The target site sets a mixed chemical problem. Its centre is a greasy surface built around an exposed tryptophan, with leucines and methionines nearby, and such a surface favors binder side chains that are large and nonpolar. Around that centre lie polar and charged groups, including acids, an arginine and a lysine, which can reward a well-matched partner and penalize a poor one. A good binder has to cover the grease without mishandling the charges.

The target is the RiboL-PSP-HEPN domain-containing protein, from Bacteria. The binder is a minibinder of 63 residues, mostly helical. Every structure and every binding outcome below is computed from models of the two proteins together; none is a laboratory measurement.

Target sequence: MREFRDYLRYARKYLSSAEDKIQKQEDAEWLLIPAIILAWSAMESFVNNRCNDLSSLPSDMFEMHEKAFLQEKRLRFEDSGANIGKFVLEGNEYQALENKIFFLLSKMGSHDATNLKGGALWQRFKSFKDVRDSLAHPRRDTEIVLTIQVVNDFIETAQELIQVISERIWKMRLDF

Starting binder sequence: SKEEVNKLYDELMREVWKKIPEGAFSDPKKRKELKKALQAFLDKYRDNLTPYQISLLEYMISL

Co-folded model of the target and the binder:
Amino acid sequence: MREFRDYLRYARKYLSSAEDKIQKQEDAEWLLIPAIILAWSAMESFVNNRCNDLSSLPSDMFEMHEKAFLQEKRLRFEDSGANIGKFVLEGNEYQALENKIFFLLSKMGSHDATNLKGGALWQRFKSFKDVRDSLAHPRRDTEIVLTIQVVNDFIETAQELIQVISERIWKMRLDF
Amino acid sequence: SKEEVNKLYDELMREVWKKIPEGAFSDPKKRKELKKALQAFLDKYRDNLTPYQISLLEYMISL
């Protein structure tokens, strides 16, 4: 099973290969783009797995709407059938990655979500997200310039964000 | 039974969560002992645990 460390390791391999291409004055964009996508996948994999972990905890640790959030489900009031008059978890309701991060920090760590949002790491994450979104949904009038430095910063941002989340939940630093 | 194992799992998770602020993972000695207990629980009850319960146990053991 792929885990976030594998995604980071693959991203770094692509970056290293891109460095070799640039040193030879060859086009490297085809290596830089995968590196960005893999670094983003590392964050998504880590965060989604932690949300799944929380969904296995004793049910009285969470309110009904928190369980709905963790499962990416909607609360629906049943007006027919065996569950008439009850709220049930039904239907899909996507949650943005940044909202999952805030939930994890707020619920299971500390109330540092406000500090994160105002800090330099979060600014780097927002820049990373903007570039990744542009690559995933290309527009004719958008030009993205990728460099070794930019992609390295995105990989480091992914690793630092994963570390912040882990430290807030488990009170320990991960070995990468 | 699965209901009995789920009850034991919930009791274990409440203890683990209570111990996190006390250094259950940040203190290398406490972490080693906790991981042994988690592994023993997983080995004994795996067939009656849900995939999410197994995933969390395996992740905590890996920390």

In the starting model, the binder's first helix supplies Tyr9, Asp10, Met13, Arg14, Trp17 and Ile20. Its third helix supplies Tyr52, Leu56, Tyr59 and Met60, with Leu63 just beyond. Phe25, in a loop, and Arg31, on the second helix, complete the main contacts. Target Trp170 sits at the heart of it all, touched by seven of these residues.

## Round 1: D10E

Binder Asp10, on the first helix, packs against target Pro58. The replacement D10E keeps the negative charge and lengthens the side chain. Does the extra length matter?

Prediction: Computed binding stays about level, so the starting design remains the best design so far. Glu10 still packs against target Pro58, just as Asp10 does. With charge and contact both preserved, a near-tie is what one might expect.

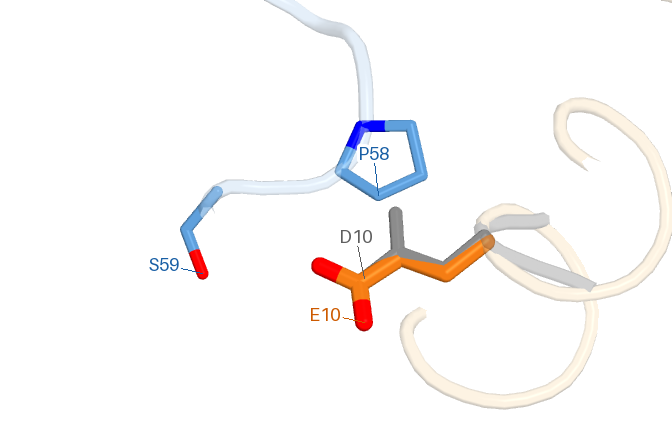
Close-up of D10E, with the old side chain gray, the new one orange, and target Pro58 and Ser59 blue. Dashes in these pictures mark polar contacts in a single prediction; the text counts only contacts that most of the models share.

## Round 2: R14E

One turn along the same helix, binder Arg14 packs on target Pro58 and forms a salt bridge with target Asp60. The replacement R14E swaps a positive charge for a negative one. What happens beside that acid?

Prediction: The variant is much less likely to bind, by the model, and is not carried forward. The model cannot settle on a placement for the altered binder, so no new contacts can be read. A likely reason is charge: Glu14 cannot form the salt bridge and would repel target Asp60.

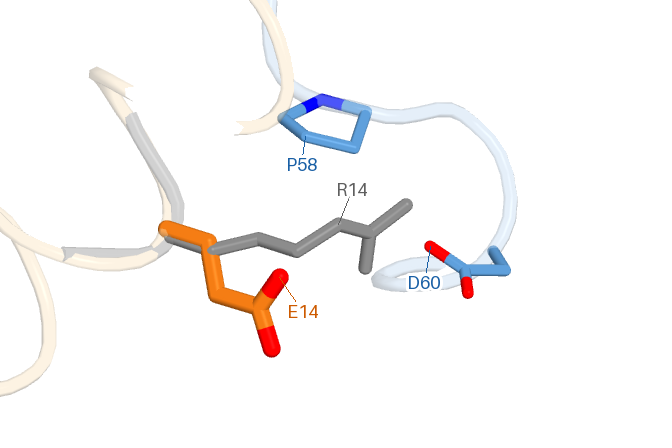
Close-up of R14E, laid onto the earlier design's pose, with target Pro58 and Asp60.

## Round 3: Y9F/R14V/L63E

Three replacements arrive together. Y9F removes the hydroxyl from a tyrosine that hydrogen-bonds to target Ser56. R14V removes the charge that pairs with target Asp60. L63E puts an acid where binder Leu63 packs on target Trp170 and Met172. Can the interface absorb all three?

Prediction: The triple variant comes out far behind, and the starting design stays in place. Its position on the target is uncertain in the model, which leaves the new contacts unknown. Each replacement gives up something suited to its surroundings, perhaps most visibly the acid on a greasy patch, but the round cannot divide the blame.

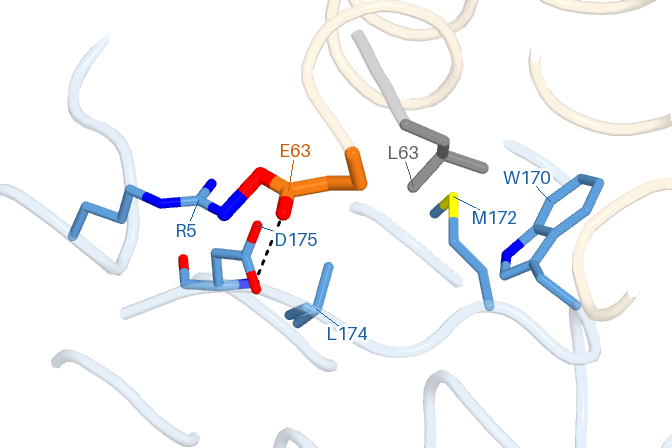
Close-up of L63E, with target Arg5, Trp170, Met172, Leu174 and Asp175.

## Round 4: Y9T/W17M/S26Y

Binder Trp17, in the middle of the first helix, packs on target Leu54, Leu57, Met61, Met108 and Trp170. W17M replaces it with a slimmer, flexible side chain. Alongside it, Y9T shortens the partner of target Ser56, and S26Y enlarges a loop residue that only grazes target Lys171 and Met172. Is methionine enough at the centre?

Prediction: This combination is computed to be strongly unfavorable, and it is set aside. Again the model gives no dependable placement. The loss of tryptophan's broad aromatic surface may contribute, since it touches five target residues, but the three replacements are not separated here.

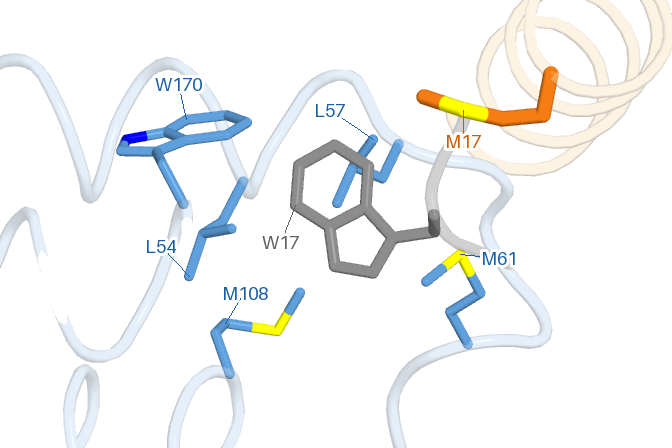
Close-up of W17M, laid onto the earlier design's pose, with target Leu54, Leu57, Met61, Met108 and Trp170.

## Round 5: Y9H

Now binder position 9 changes alone. Y9H replaces the tyrosine that hydrogen-bonds to target Ser56 with histidine, which is also aromatic and also able to hydrogen-bond. Is it a fair substitute?

Prediction: The modelled interaction gets weaker, so Tyr9 is kept. His9 only brushes target Ser56, and the hydrogen bond is gone. Histidine is the smaller side chain, which may be why it fails to keep the contact.

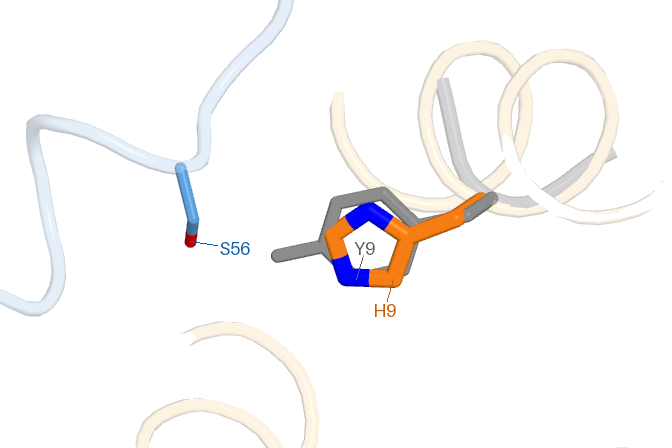
Close-up of Y9H, with target Ser56.

## Round 6: F25Y/S26T/R31V

This round works at the edge near target Met172. Binder Phe25 packs on target Trp170 and Met172, Ser26 lightly touches target Lys171 and Met172, and Arg31 packs on target Met172. The replacements are F25Y, S26T and R31V. Does this edge tolerate modest changes?

Prediction: Computed binding goes down sharply, and none of the three is kept. Tyr25 loses target Trp170 and has only a faint touch on Met172; Thr26 keeps a slight touch on Lys171; Val31 holds no lasting contact. The shared loss of nonpolar contact around Met172 probably hurts, though no single replacement can be held responsible.

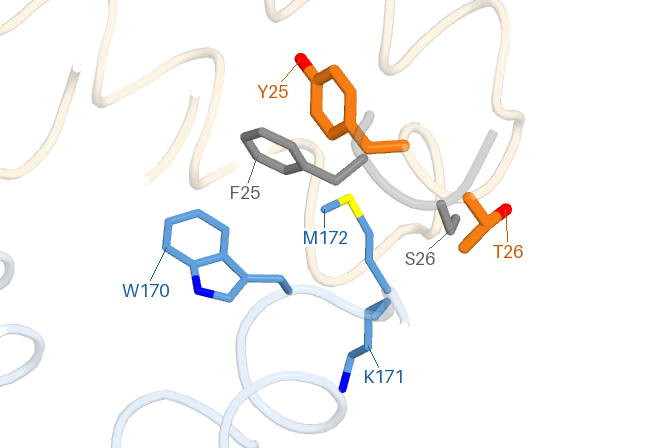
Close-up of F25Y and S26T, with target Trp170, Lys171 and Met172.

## Round 7: Q53L/Y59F/L63V

On the third helix, binder Gln53 grazes target Ser56 and Tyr59 packs on target Arg50 and Trp170. Leu63 follows the helix, against target Trp170 and Met172. Q53L and Y59F make two positions less polar, while L63V trims the third. Does more grease help?

Prediction: The variant is far less likely to bind, by the model, so the starting design is still the best design so far. No trustworthy placement emerges, and the contacts therefore do not explain the result. Whether one replacement or the combination does the damage is left open.

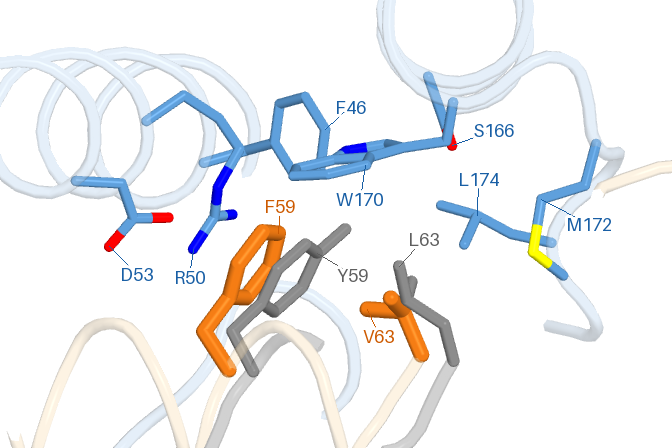
Close-up of Y59F and L63V, laid onto the earlier design's pose, with target Phe46, Arg50, Asp53, Ser166, Trp170, Met172 and Leu174.

## Round 8: Y59F

Here one member of the previous trio is tested alone. Y59F removes only the hydroxyl from binder Tyr59, which packs on target Arg50 and Trp170. What does that single group do?

Prediction: The variant comes out ahead, and Phe59 is carried forward. It keeps the packing on target Arg50 and Trp170 and adds target Phe46. The ring may simply suit these greasy neighbors better without a polar hydroxyl. The fall in the previous round therefore points to Q53L, L63V or the combination, not to Y59F by itself.

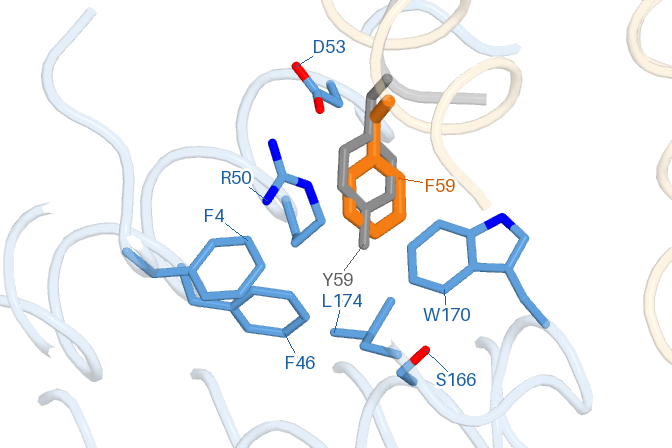
Close-up of Y59F, with target Phe4, Phe46, Arg50, Asp53, Ser166, Trp170 and Leu174.

## Round 9: Y52N

Binder Tyr52, at the start of the third helix's contacts, packs on target Asn52; the two residues happen to share a number. Y52N exchanges the large ring for a small polar amide. Is the ring needed?

Prediction: There is no real change in computed binding, and Tyr52 stays for now. Binder Asn52 still packs on target Asn52. A small polar side chain facing another polar one appears to be an adequate match here.

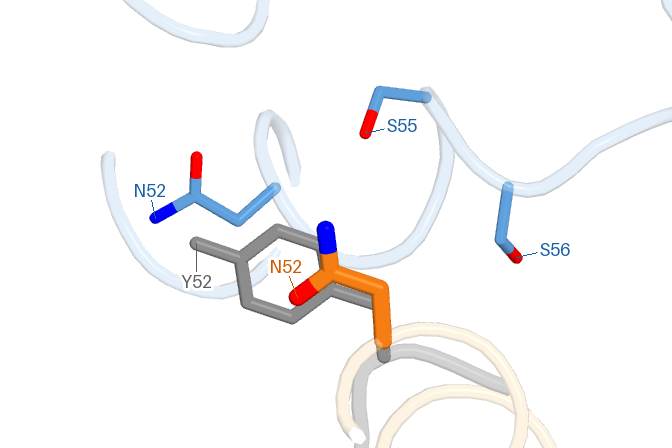
Close-up of Y52N, with target Asn52, Ser55 and Ser56.

## Round 10: D10N/Y52N/L63F

Y52N returns with two companions. D10N removes the charge from the residue packing on target Pro58, and L63F gives an aromatic ring to a position that, in the best design so far, packs on target Trp170 alone. What does the trio achieve?

Prediction: The modelled interaction gets stronger, and all three replacements are carried forward. Phe63 reaches target Trp170, Met172 and Leu174. Binder Asn52 keeps its packing and its side chain now hydrogen-bonds to the backbone of target Asn52, while Asn10 still packs on Pro58. The wider nonpolar contact at position 63 is a plausible source of the gain, but this round alone cannot assign it.

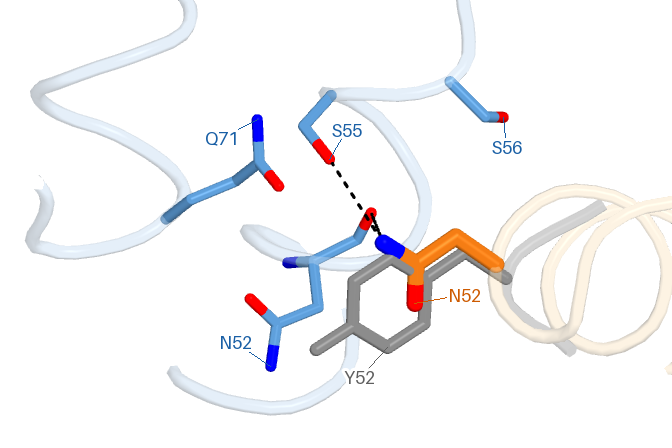
Close-up of Y52N, with target Asn52, Ser55, Ser56 and Gln71.

## Round 11: S55I

Binder Ser55, on the third helix, hydrogen-bonds to target Asp53. S55I replaces it with a bulky nonpolar side chain. Can added grease pay for the lost polarity?

Prediction: S55I is computed to be highly unfavorable, and Ser55 remains. Ile55 packs on target Met1 instead, and Phe59 gains target Leu174. Against that, the bond to Asp53 disappears, Ile20 loses Lys171, Met60 loses Trp170, and binder Asn52 loses its backbone hydrogen bond. Isoleucine's side chain cannot hydrogen-bond, which likely leaves Asp53 poorly served.

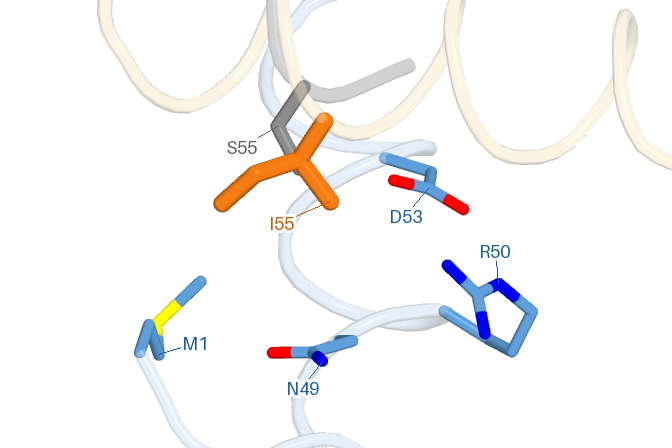
Close-up of S55I, with target Met1, Asn49, Arg50 and Asp53.

## Round 12: F59K

Binder Phe59 packs on target Phe46, Arg50 and Trp170, with the acid Asp53 close by. F59K offers that acid a positive partner. Is a new salt bridge worth a lost ring?

Prediction: By a wide margin, the variant falls behind in the prediction, and Phe59 stays. Lys59 does form the salt bridge with target Asp53, but it gives up Phe46 and Trp170 and brings its charge close to the like charge of Arg50. That trade probably outweighs the new pairing. Elsewhere, Tyr9 exchanges its earlier contacts with Ser56 for a hydrogen bond to that residue's backbone, and Arg31 loses Met172.

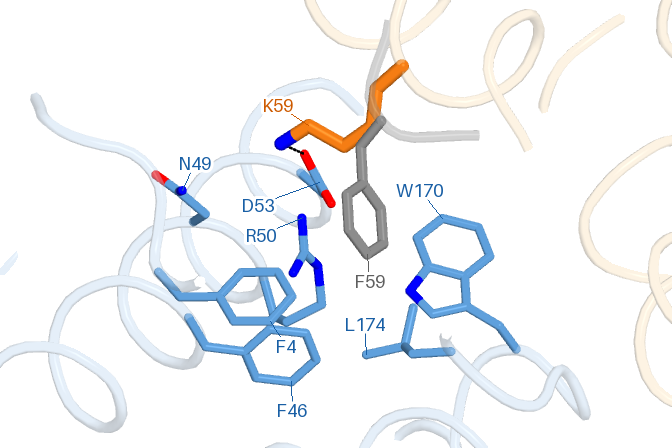
Close-up of F59K, with target Phe4, Phe46, Asn49, Arg50, Asp53, Trp170 and Leu174.

## Round 13: Y9L/I20E/F59L

Y9L removes the hydrogen-bonding group facing target Ser56. I20E puts an acid where binder Ile20 packs on target Trp170 and Lys171. F59L keeps position 59 nonpolar but without a ring. How does the set fare?

Prediction: Computed binding drops heavily, and the best design so far is unchanged. The model is unsure where this binder sits, so its contacts cannot be compared. Glu20 could in principle attract Lys171, yet a charge suits Trp170 poorly; how much each replacement costs is unresolved.

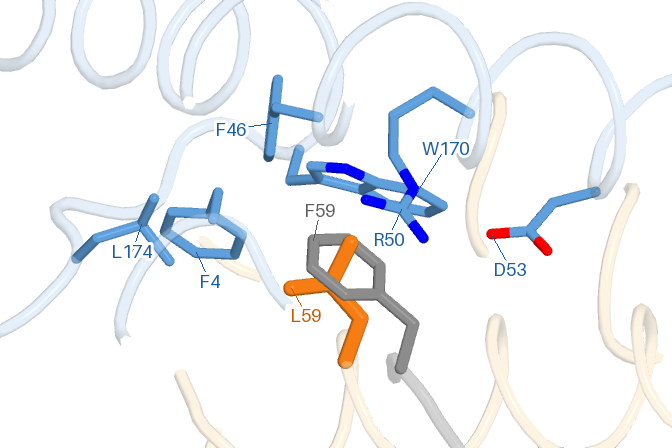
Close-up of F59L, with target Phe4, Phe46, Arg50, Asp53, Trp170 and Leu174.

## Round 14: F25V/R31N/F59M

F25V and F59M replace two aromatic rings with nonpolar chains, and R31N shortens the residue that packs on target Met172. Is being nonpolar sufficient, or does shape count too?

Prediction: The variant is much less likely to bind, by the model, and is dropped. Val25 retains target Trp170 and Met172, but Asn31 has no stable contact, and Met59 touches Arg50 and Leu174 while losing Phe46 and Trp170. Lost aromatic contact at position 59 is one likely factor among the three replacements.

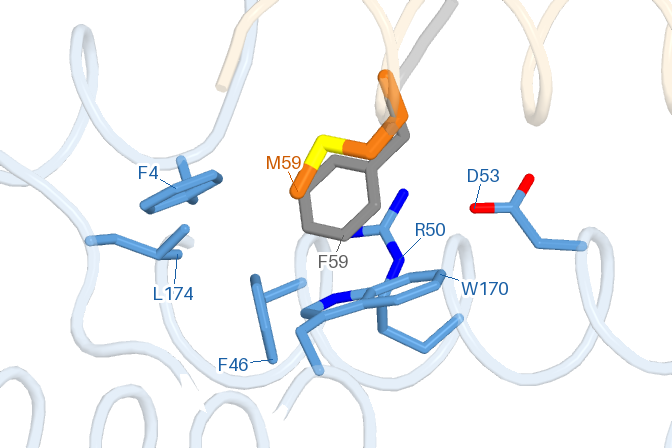
Close-up of F59M, with target Phe4, Phe46, Arg50, Asp53, Trp170 and Leu174.

## Round 15: F63L

F63L changes one residue only, returning binder position 63 to leucine while leaving Asn10 and Asn52 in place. Phe63 packs on target Trp170, Met172 and Leu174. How much does the ring contribute?

Prediction: Leucine comes out behind, so Phe63 is retained. Leu63 keeps Trp170 and Met172 but loses Leu174, as fits a smaller nonpolar side chain. This supports L63F as a contributor to the gain in Round 10, without settling what D10N adds.

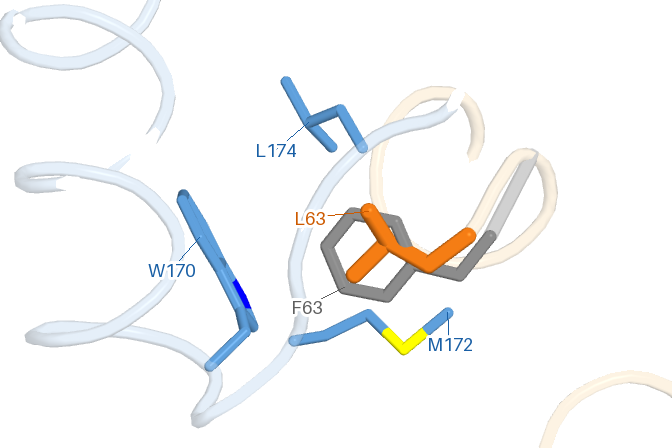
Close-up of F63L, with target Trp170, Met172 and Leu174.

## Round 16: I20D/Q53R/F63H

I20D places an acid against target Trp170 and Lys171, Q53R adds a positive charge near target Ser56, and F63H swaps a nonpolar ring for a more polar one. Can the greasy patch accept them?

Prediction: The combination is computed to be far less favorable, and it is not adopted. No reliable placement is found, so the contacts offer no direct explanation. Added polarity at positions 20 and 63 is a reasonable suspicion, not an isolated cause.

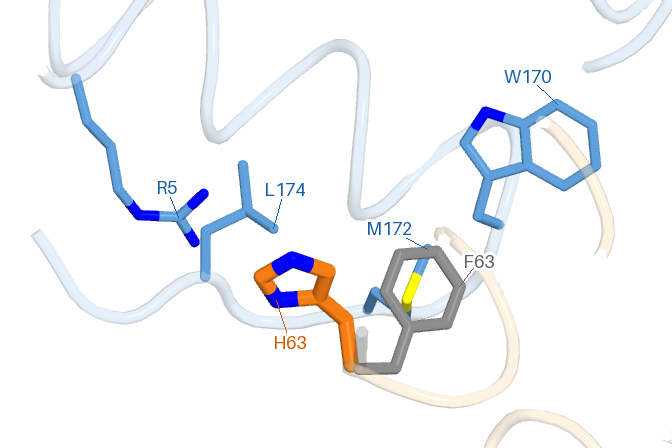
Close-up of F63H, with target Arg5, Trp170, Met172 and Leu174.

The overall best is therefore the starting design with Y59F, D10N, Y52N and L63F, predicted to bind far better than the start.

Final binder sequence: SKEEVNKLYNELMREVWKKIPEGAFSDPKKRKELKKALQAFLDKYRDNLTPNQISLLEFMISF

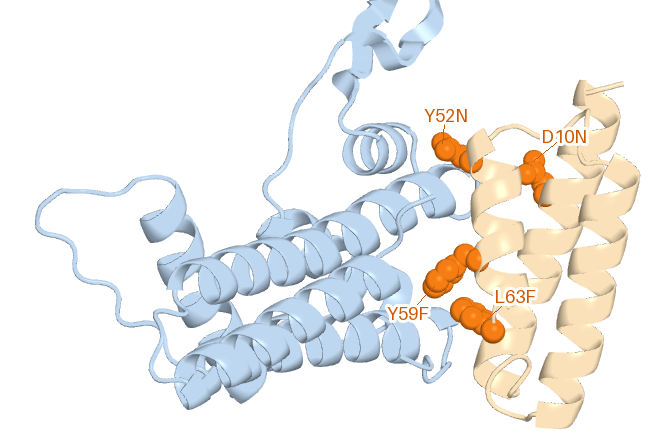
The whole final complex, with the target pale blue, the binder pale orange, and the side chains that differ from the start as orange spheres.

## What this target wants from a binder

The predictions favor nonpolar side chains around target Trp170, with aromatic rings at the key places. Binder position 59 has the clearest case: phenylalanine beats tyrosine, and lysine fails badly even with a salt bridge. Leucine and methionine appear there only in losing combinations. At position 63, phenylalanine beats leucine in a direct comparison; valine, glutamate and histidine are tried only in groups that fail.

Polar partners matter at the rim. Arg14 suits target Asp60, and reversing its charge is heavily penalized. Ser55 suits target Asp53, and isoleucine is a poor replacement. Tyr9 serves target Ser56 better than histidine does, while phenylalanine, threonine and leucine are untested there on their own.

Positions 10 and 52 are more forgiving: glutamate at 10 and asparagine at 52 each leave the prediction about level. Trp17, Ile20, Phe25 and Arg31 make sensible contacts and are best kept, but their replacements are always grouped, so their individual worth is unproven. Above all, avoid putting charge on the greasy centre, trading a ring there for a salt bridge, or spending a matched polar contact for extra grease.